A phenylalanine on one of the target's helices sat at the centre of this site, ringed by hydrophobic side chains from the binder. The target was a Microbacterium protein containing a mycothiol-dependent maleylpyruvate isomerase metal-binding domain, and the binder was a 124-residue nanobody. Every structure and binding outcome here was computed, not measured.

Target sequence: MAARTDNVADPALAAELLLARRGQAYFSRVLGQLPNGDLGSESFVPGWTNARVVAHVALDARATAHAVEALRTRASEPVLVDAAERIRDIDFAATLPPEALRNLSAHAAVHLNVEWRDLPAEVWSEKIRVTGKPPILAADTVWRRCNEVWTRSVDLAGPSAIRDLPRDVLERLRALPEPPHWL

Starting nanobody: QVQLVESGGGLVQAGGSLRLSCAASRRTSGDAVFAWFRQAPGKEREFVAKIYWKSGTTTYGDSVKGRFTISRDNAEYLVYLQMDSLKPEDTAVYYCAALVLEDEGGGGRFYFYWGQGTQVTVSS

The predicted pose of the binder on its target:
């Protein structure tokens, strides 16, 4: 652990943070290798373009970052984006030109990463609402994000990318009640 | 916080024209993308047009290209949608939306804003 690292005492949570951050880095590399012209093409999520997959990942990070920030700052009225508003924002973001969509994704990921880094150790066990219902622990946002970034990386890169998933992530995804459709 | 308010909706006969306006409650410190979306009853939300505020670059949905024009008034901080050659299929609630980069003292954040919508009805 280097100076200016997370305020996390629990080794299991620290390991999950590493997996989520590796997943974000992997997603960013997959996205960076995707030609601009292919953002409008079908992804490996039936009915979604690659742009919609990227928008979904970006706005998931944004919603999570806002919720964690509201908890860290003790905001009296946290800003929550309900499901209908999130769908509208995804629809809008999916129409953005490649540069704008990539910038949105990068900004949201950085914001979430900073909010996790700065969250005090004693606050990780507190409840938050990312989408309003039901509440989860702040620590639970880490696996939720880990699931998102690793799953959506395969949704962009295709089933051949499954071999790049960390074993722990793959095992947890397989154990979900509704695993990703490509498992 | 930015509030978007649409105006200019109404009833018009097929082949007619209508101009929608979108007013923002304040200027933003950074660049913005303004867009129009529409939604007819029982249908999915459809992208209509967008404009990049600083560059003026515009993009249109296929169903309206050549008939609709998005534009901006920098002095009044308004966005317009000029709708010509209107068809009954253009009947919908039209929403103004913005994706805005706000300056927050060392780094911007992206914010989405949506208006309440204005009804456009095109009679045959």
């Amino acid at each position: 652990m280097a100076a200016r690292t997370d305020n996390v005492a629990d080794p299991a949570l620290a390991a999950e943070l590493l997996l989520a951050r590796r997943g974000q880095a992997y997603f960013s590399r997959v996205l960076g290798q995707l030609p601009n012209g292919d953002l409008g093409s079908e992804s490996f999520v039936p009915g979604w373009t690659n742009a919609r997959v990227v928008a979904h990942v970006a706005l998931d990070a944004r919603a999570t970052a806002h919720a964690v920030e509201a908890l860290r700052t003790r905001a009296s009225e946290p800003v929550l984006v309900d499901a209908a508003e999130r769908i509208r924002d995804i629809d809008f973001a999916a129409t953005l030109p490649p540069e704008a969509l990539r910038n949105l994704s990068a900004h949201a990921a950085v914001h979430l990463n900073v909010e996790w880094r700065d969250l005090p150790a004693e606050v990780w066990s507190e409840k938050i609402r990312v989408t309003g219902k039901p509440p989860i622990l702040a620590a639970d946002t880490v696996w939720r994000r880990c699931n998102e970034v690793w799953t959506r990386s395969v949704d962009l890169a295709g089933p051949s990318a499954i071999r790049d998933l960390p074993r722990d992530v793959l095992e947890r995804l397989r154990a979900l009640p509704e695993p990703p459709h490509w498992l | 916080q930015v509030q978007l308010v649409e105006s200019g909706g109404g009833l018009v006969q097929a082949g007619g024209s209508l101009r929608l306006s979108c007013a923002a409650s304040r200027r933003t410190s950074g660049d913005a993308v303004f867009a129009w979306f529409r939604q007819a009853p029982g249908k999915e939300r459809e992208f209509v047009a967008k404009i990049y505020w600083k560059s003026g670059t515009t993009t249109y949905g296929d169903s309206v290209k050549g008939r609709f024009t998005i534009s901006r008034d920098n002095a009044e901080y308004l966005v317009y949608l000029q709708m010509d050659s209107l068809k009954p299929e253009d009947t919908a609630v039209y929403y103004c939306a913005a994706l805005v980069l706000e300056d927050e003292g060392g780094g911007g954040r992206f914010y989405f804003y949506w208006g309440q919508g204005t009804q456009v009805t095109v009679s045959s």

Numbering ran sequentially along each chain, without an antibody scheme. That phenylalanine, target F92, initially touched binder V33, A35, F37, A97, L99, F112 and W114. Each variant was made from, and compared with, the best design so far: the baseline.

## Variant 1: F110Y

Binder F110, in CDR3, lay against target N103, L104 and H107, its backbone hydrogen-bonded to target R62. Relative to the baseline, F110Y did not appreciably alter the predicted association. Tyrosine kept all those contacts, suggesting that its hydroxyl fitted here but added little. The baseline stayed.

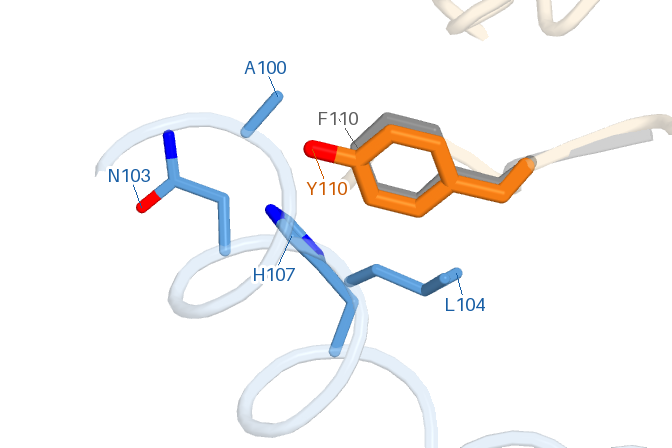
F110Y, with the old side chain gray, the new one orange, and target A100, N103, L104 and H107 blue. Throughout, dashed lines are the polar contacts of just the one model drawn; the text follows the consensus of the predictions, so the two can differ.

## Variant 2: L99I

L99I moved the branch point of a CDR3 leucine that rested on target F92 and L96. Predicted affinity stayed about level, and leucine was retained. Isoleucine reached both partners, although binder F112 lost touch with target F92. Either aliphatic shape apparently suited this patch.

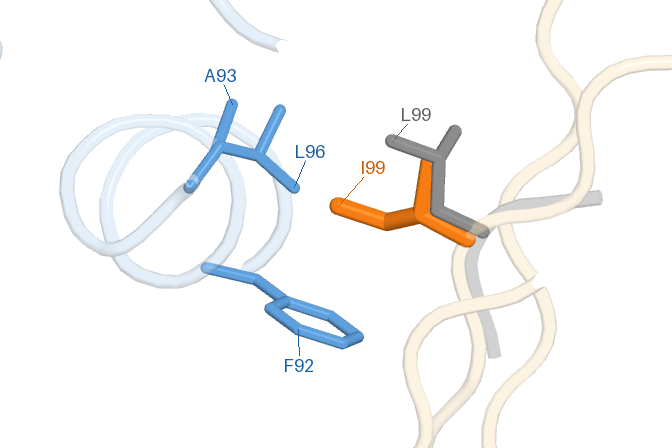
L99I beside target F92, A93 and L96.

## Variant 3: L99N

L99N put an amide in place of the same leucine, next to target F92 and L96. This variant was dropped, with far worse predicted binding. No reliable pose emerged. Asparagine is close to leucine in size, so the likely cost was burying a polar group against hydrocarbon.

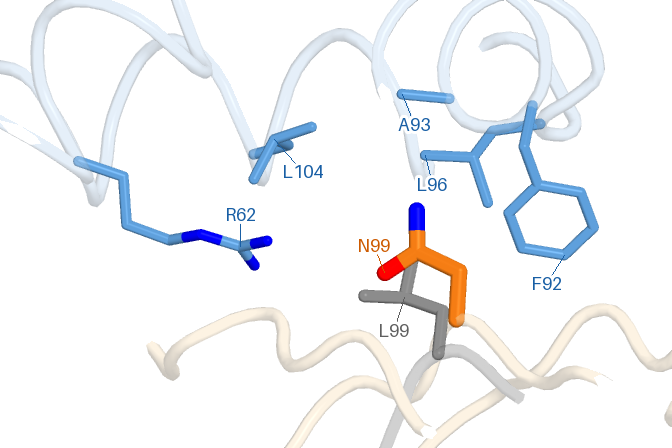
L99N among target R62, F92, A93, L96 and L104.

## Variant 4: V33I

V33I added a carbon to a CDR1 valine that touched target F92 and L96. The consequence was stronger predicted binding, and the change entered the baseline. Isoleucine still met F92 but no longer L96, so the contacts did not explain the gain.

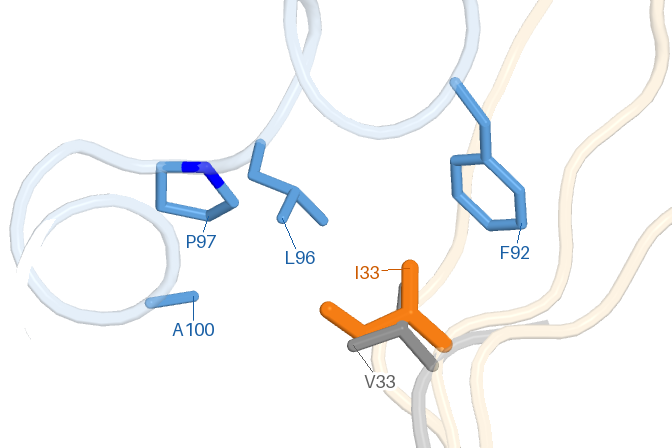
V33I near target F92, L96, P97 and A100.

## Variant 5: F112L

Binder F112, in CDR3, had nestled among target L59, R62, D89, F92 and A93 in the starting model. Against the baseline, F112L lowered predicted affinity sharply and was discarded. The nanobody could not be placed with confidence. Leucine, though hydrophobic, probably lacked the breadth of a ring needed to bridge these two helices.

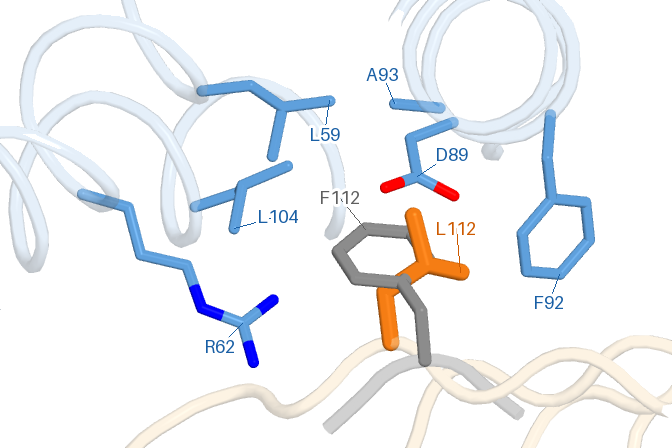
F112L among target L59, R62, D89, F92, A93 and L104.

## Variant 6: T28D

Binder T28, in CDR1, had no persistent contact with the target. Relative to the baseline, T28D strengthened the modelled association, and it was carried forward with V33I. Aspartate made no lasting contact either. An effect on loop conformation or overall charge was possible, but the interface offered no explanation.

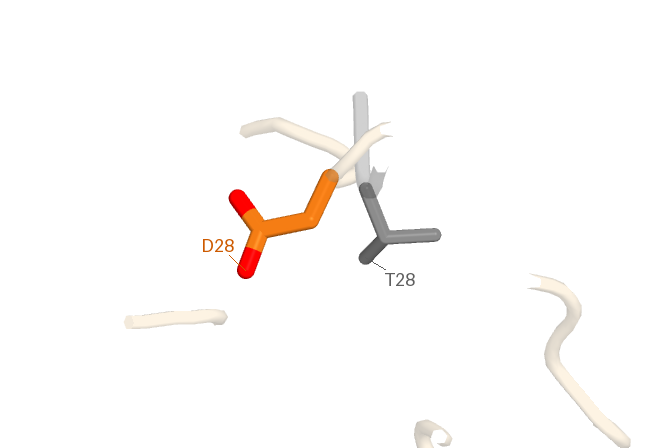
T28D, with no target residue near enough to draw.

## Variant 7: F110Y

In the V33I/T28D baseline, binder F110 leaned on target R62 and L104, still hydrogen-bonding to R62 through its backbone. For F110Y in this setting, predicted affinity fell steeply, so phenylalanine stayed. Tyrosine kept the hydrogen bond and L104 but lost the packing against R62, while the backbone of binder G108 gained a hydrogen bond to target H107. These small shifts hardly accounted for so large a fall. Since the same change had been neutral earlier, tolerance of the hydroxyl seemed to depend on the rest of the binder.

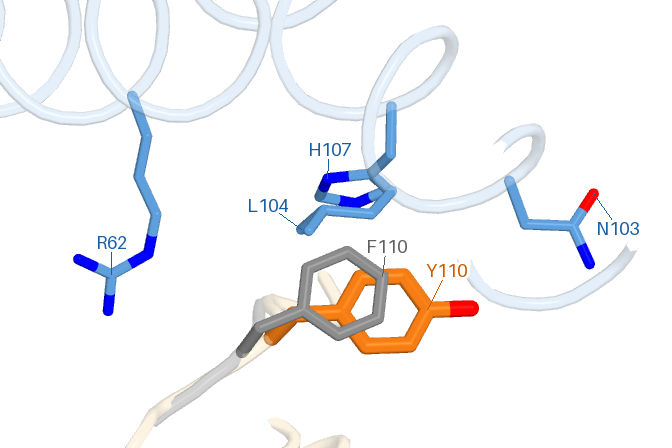
F110Y beside target R62, N103, L104 and H107.

## Variant 8: F112E

F112E put a carboxylate where the binder's ring contacted target L59, D89, F92 and A93. It was a variant to drop, predicted to bind far worse. There was no trustworthy pose to inspect. Burying a negative charge near target D89 would be unfavorable, though the leucine result suggested that losing the ring was damaging enough.

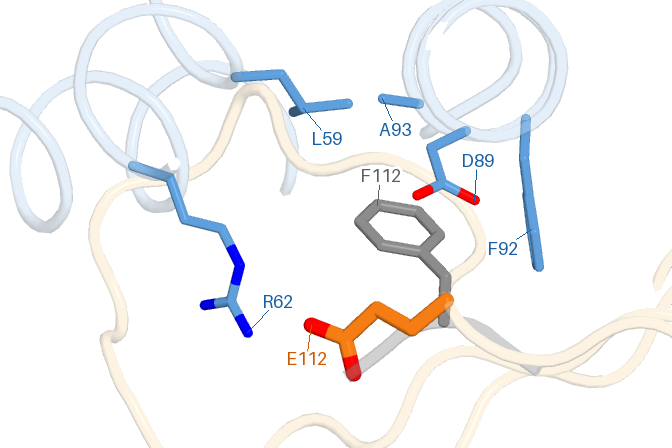
F112E laid onto the earlier design's pose, with target L59, R62, D89, F92 and A93.

## Variant 9: L99G

L99G removed the binder side chain covering target F92 and L96. The result was greatly weakened binding in the prediction, and the baseline stood. No convincing placement was found. Glycine probably left a cavity over the hydrophobic patch and may also have loosened CDR3.

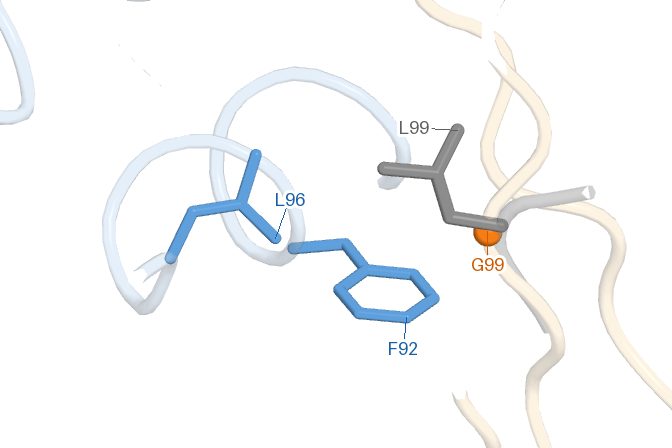
L99G laid onto the earlier design's pose, with target F92 and L96.

## Variant 10: K50F/G107R/Y111N

Three binder positions changed together. K50, in CDR2, had hydrogen-bonded to the backbone of target T95, while in CDR3, G107 grazed target H107 and Y111 grazed target R62. Compared with the baseline, K50F/G107R/Y111N raised predicted affinity, and all three changes were carried forward.

Binder F50 exchanged the hydrogen bond for contact with target P97, a familiar pairing of aromatic ring and proline. Binder R107 formed salt bridges with target E115 and D118, lay against target V114 and hydrogen-bonded to its backbone, and made a main-chain hydrogen bond with the backbone of target H111. It also approached the like charges of target R72 and R117. Binder N111 hydrogen-bonded to target R62.

Elsewhere, binder L101 gained contact with target H107, and binder R109 came near target R72. Binder I33 left target F92, and target D91 lost its packing with binder F37 and its salt bridge with binder R45. The new polar network plausibly outweighed these costs, but no single change could be given the credit.

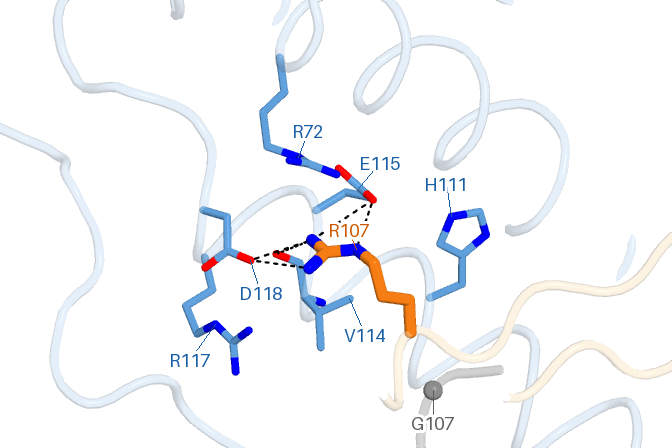
G107R, with the old binder laid onto the new pose, among target R72, H111, V114, E115, R117 and D118.

## Variant 11: F110L

Binder F110 now sat among target L59, R62, L104, H107 and A108. Relative to the baseline, F110L weakened the predicted association and was not kept. Leucine held all of these except L59 and added a backbone hydrogen bond to target H66. Binder R109 and F112 gained contacts with target H66 and R62, respectively, while binder L99 lost target L96. The ring's longer reach may have mattered more than those additions.

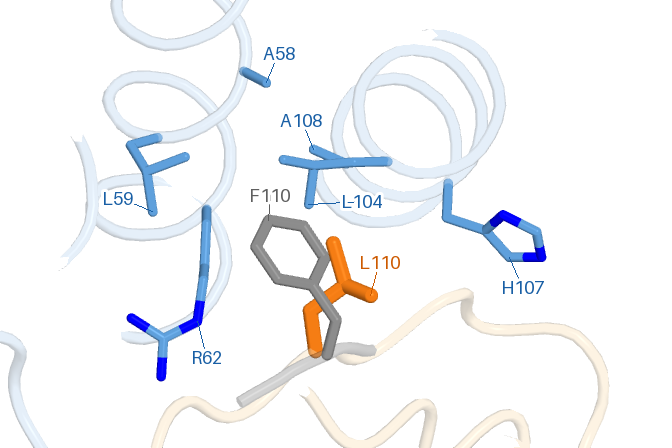
F110L among target A58, L59, R62, L104, H107 and A108.

## Variant 12: R109K

Binder R109, in CDR3, formed a salt bridge with target E69, rested on target H111 and lay near target R72. For R109K, computed affinity stayed roughly level, leaving the baseline unchanged. Lysine kept the first two interactions and avoided the close approach to R72. Either positive side chain seemed adequate.

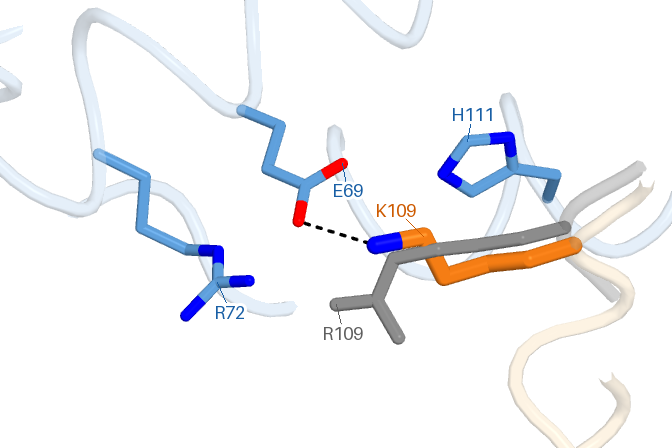
R109K beside target E69, R72 and H111.

## Variant 13: N111V

N111V replaced the binder asparagine that hydrogen-bonded to target R62. The variant was dropped, its predicted binding far worse. Valine found no stable partner and the pose shifted. Binder R107 lost its hydrogen bond to target V114, binder F110 lost target H107, and binder R109 moved away from target R72. The asparagine had probably helped hold CDR3 in register.

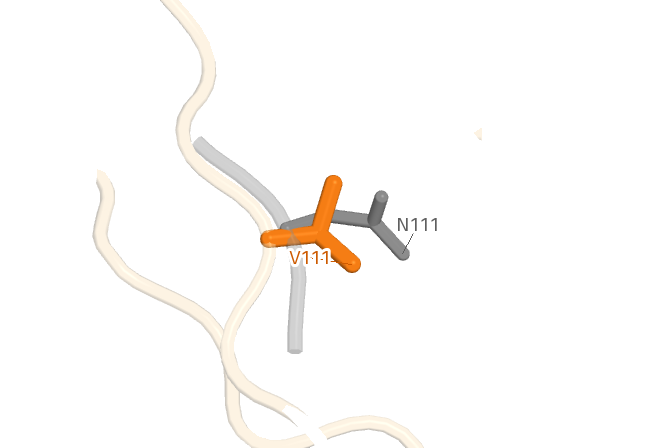
N111V, with the old binder laid onto the new pose and no target residue near enough to draw.

## Variant 14: L99G

In this baseline, binder L99 touched target L104 as well as F92 and L96. The consequence of L99G was much weaker modelled binding, so leucine remained. Glycine made no lasting contact, and binder F110 lost its packing against target R62 and A108, although binder N111 gained a hydrogen bond to target H66. Leucine appeared both to cover the patch and to support the rest of the loop.

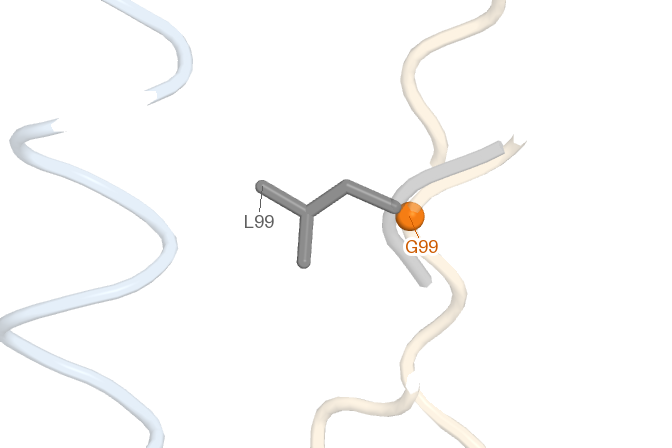
L99G, with the old binder laid onto the new pose and no target residue within drawing range.

## Variant 15: D103N

Binder D103, in CDR3, only brushed target H107. D103N kept predicted affinity near the baseline and was not adopted. Asparagine had no consistent partner, while binder R107 gained packing against target E115 and lost its hydrogen bond to target V114. The negative charge seemed dispensable.

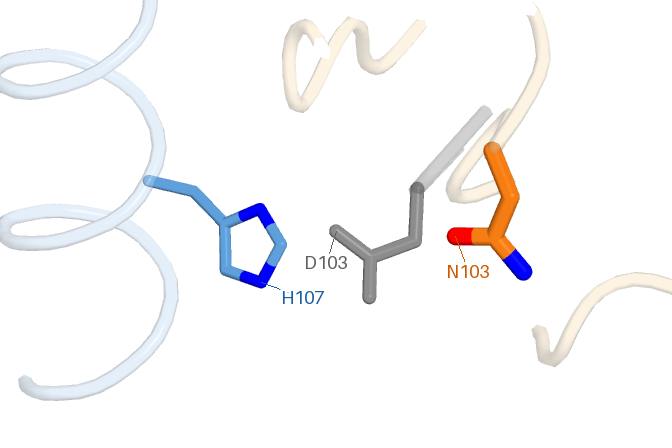
D103N near target H107.

## Variant 16: N111L

N111L exchanged the binder amide bonded to target R62 for a hydrocarbon of similar shape. Relative to the baseline, it greatly weakened the predicted association and was discarded. Leucine scarcely reached R62, although binder F112 gained contact there. As with valine, binder R107 lost its hydrogen bond to target V114 and binder R109 left target R72. Together, the two variants pointed to hydrogen bonding, more than shape, as asparagine's contribution.

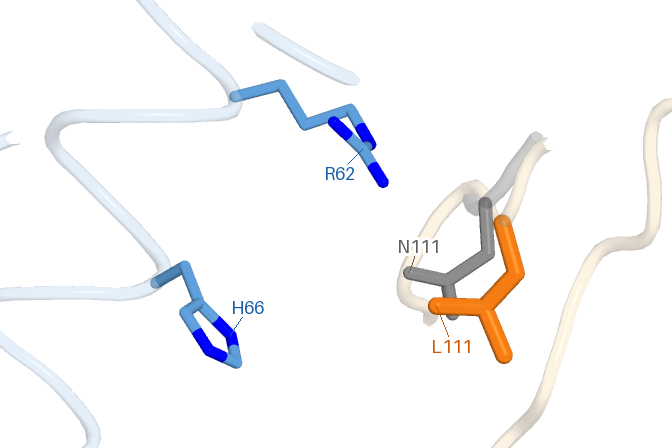
N111L beside target R62 and H66.

## What the predictions favored

The best design was T28D/V33I/K50F/G107R/Y111N, predicted to bind far better than the start and modelled with a confident interface.

Final nanobody: QVQLVESGGGLVQAGGSLRLSCAASRRDSGDAIFAWFRQAPGKEREFVAFIYWKSGTTTYGDSVKGRFTISRDNAEYLVYLQMDSLKPEDTAVYYCAALVLEDEGGRGRFNFYWGQGTQVTVSS

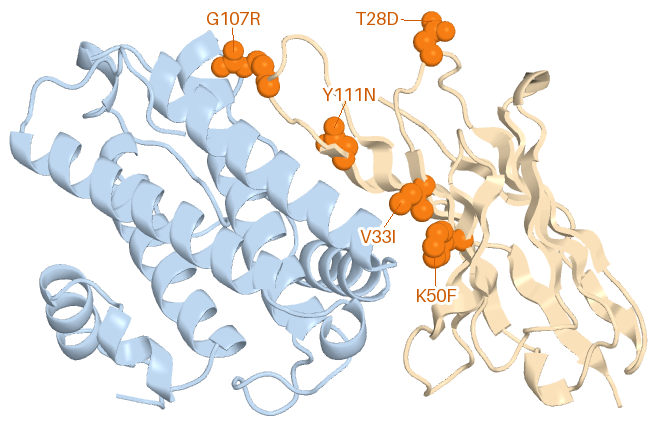
The final complex, with the target pale blue, the binder pale orange and side chains that differ from the start as orange spheres.

The predictions favored a hydrophobic cover over target F92 and its neighbours. On the binder, that meant leucine or isoleucine at 99 and phenylalanine at 110 and 112, with both rings reaching target L59. Binder A35, F37, A97 and W114 completed the cover but were never varied.

Around this core, they favored a hydrogen-bonding asparagine at binder 111 for target R62, and accepted arginine or lysine at 109 facing target E69. Binder R107, beside target E115 and D118, and binder F50, on target P97, were supported only as part of a combined change. Binder I33 and D28 helped for reasons the contacts did not reveal.

The changes to avoid, by these predictions, were glycine or a polar amide at binder 99, a smaller or acidic replacement for the ring at 112, an aliphatic residue at 111, and leucine at 110, where even tyrosine was unreliable.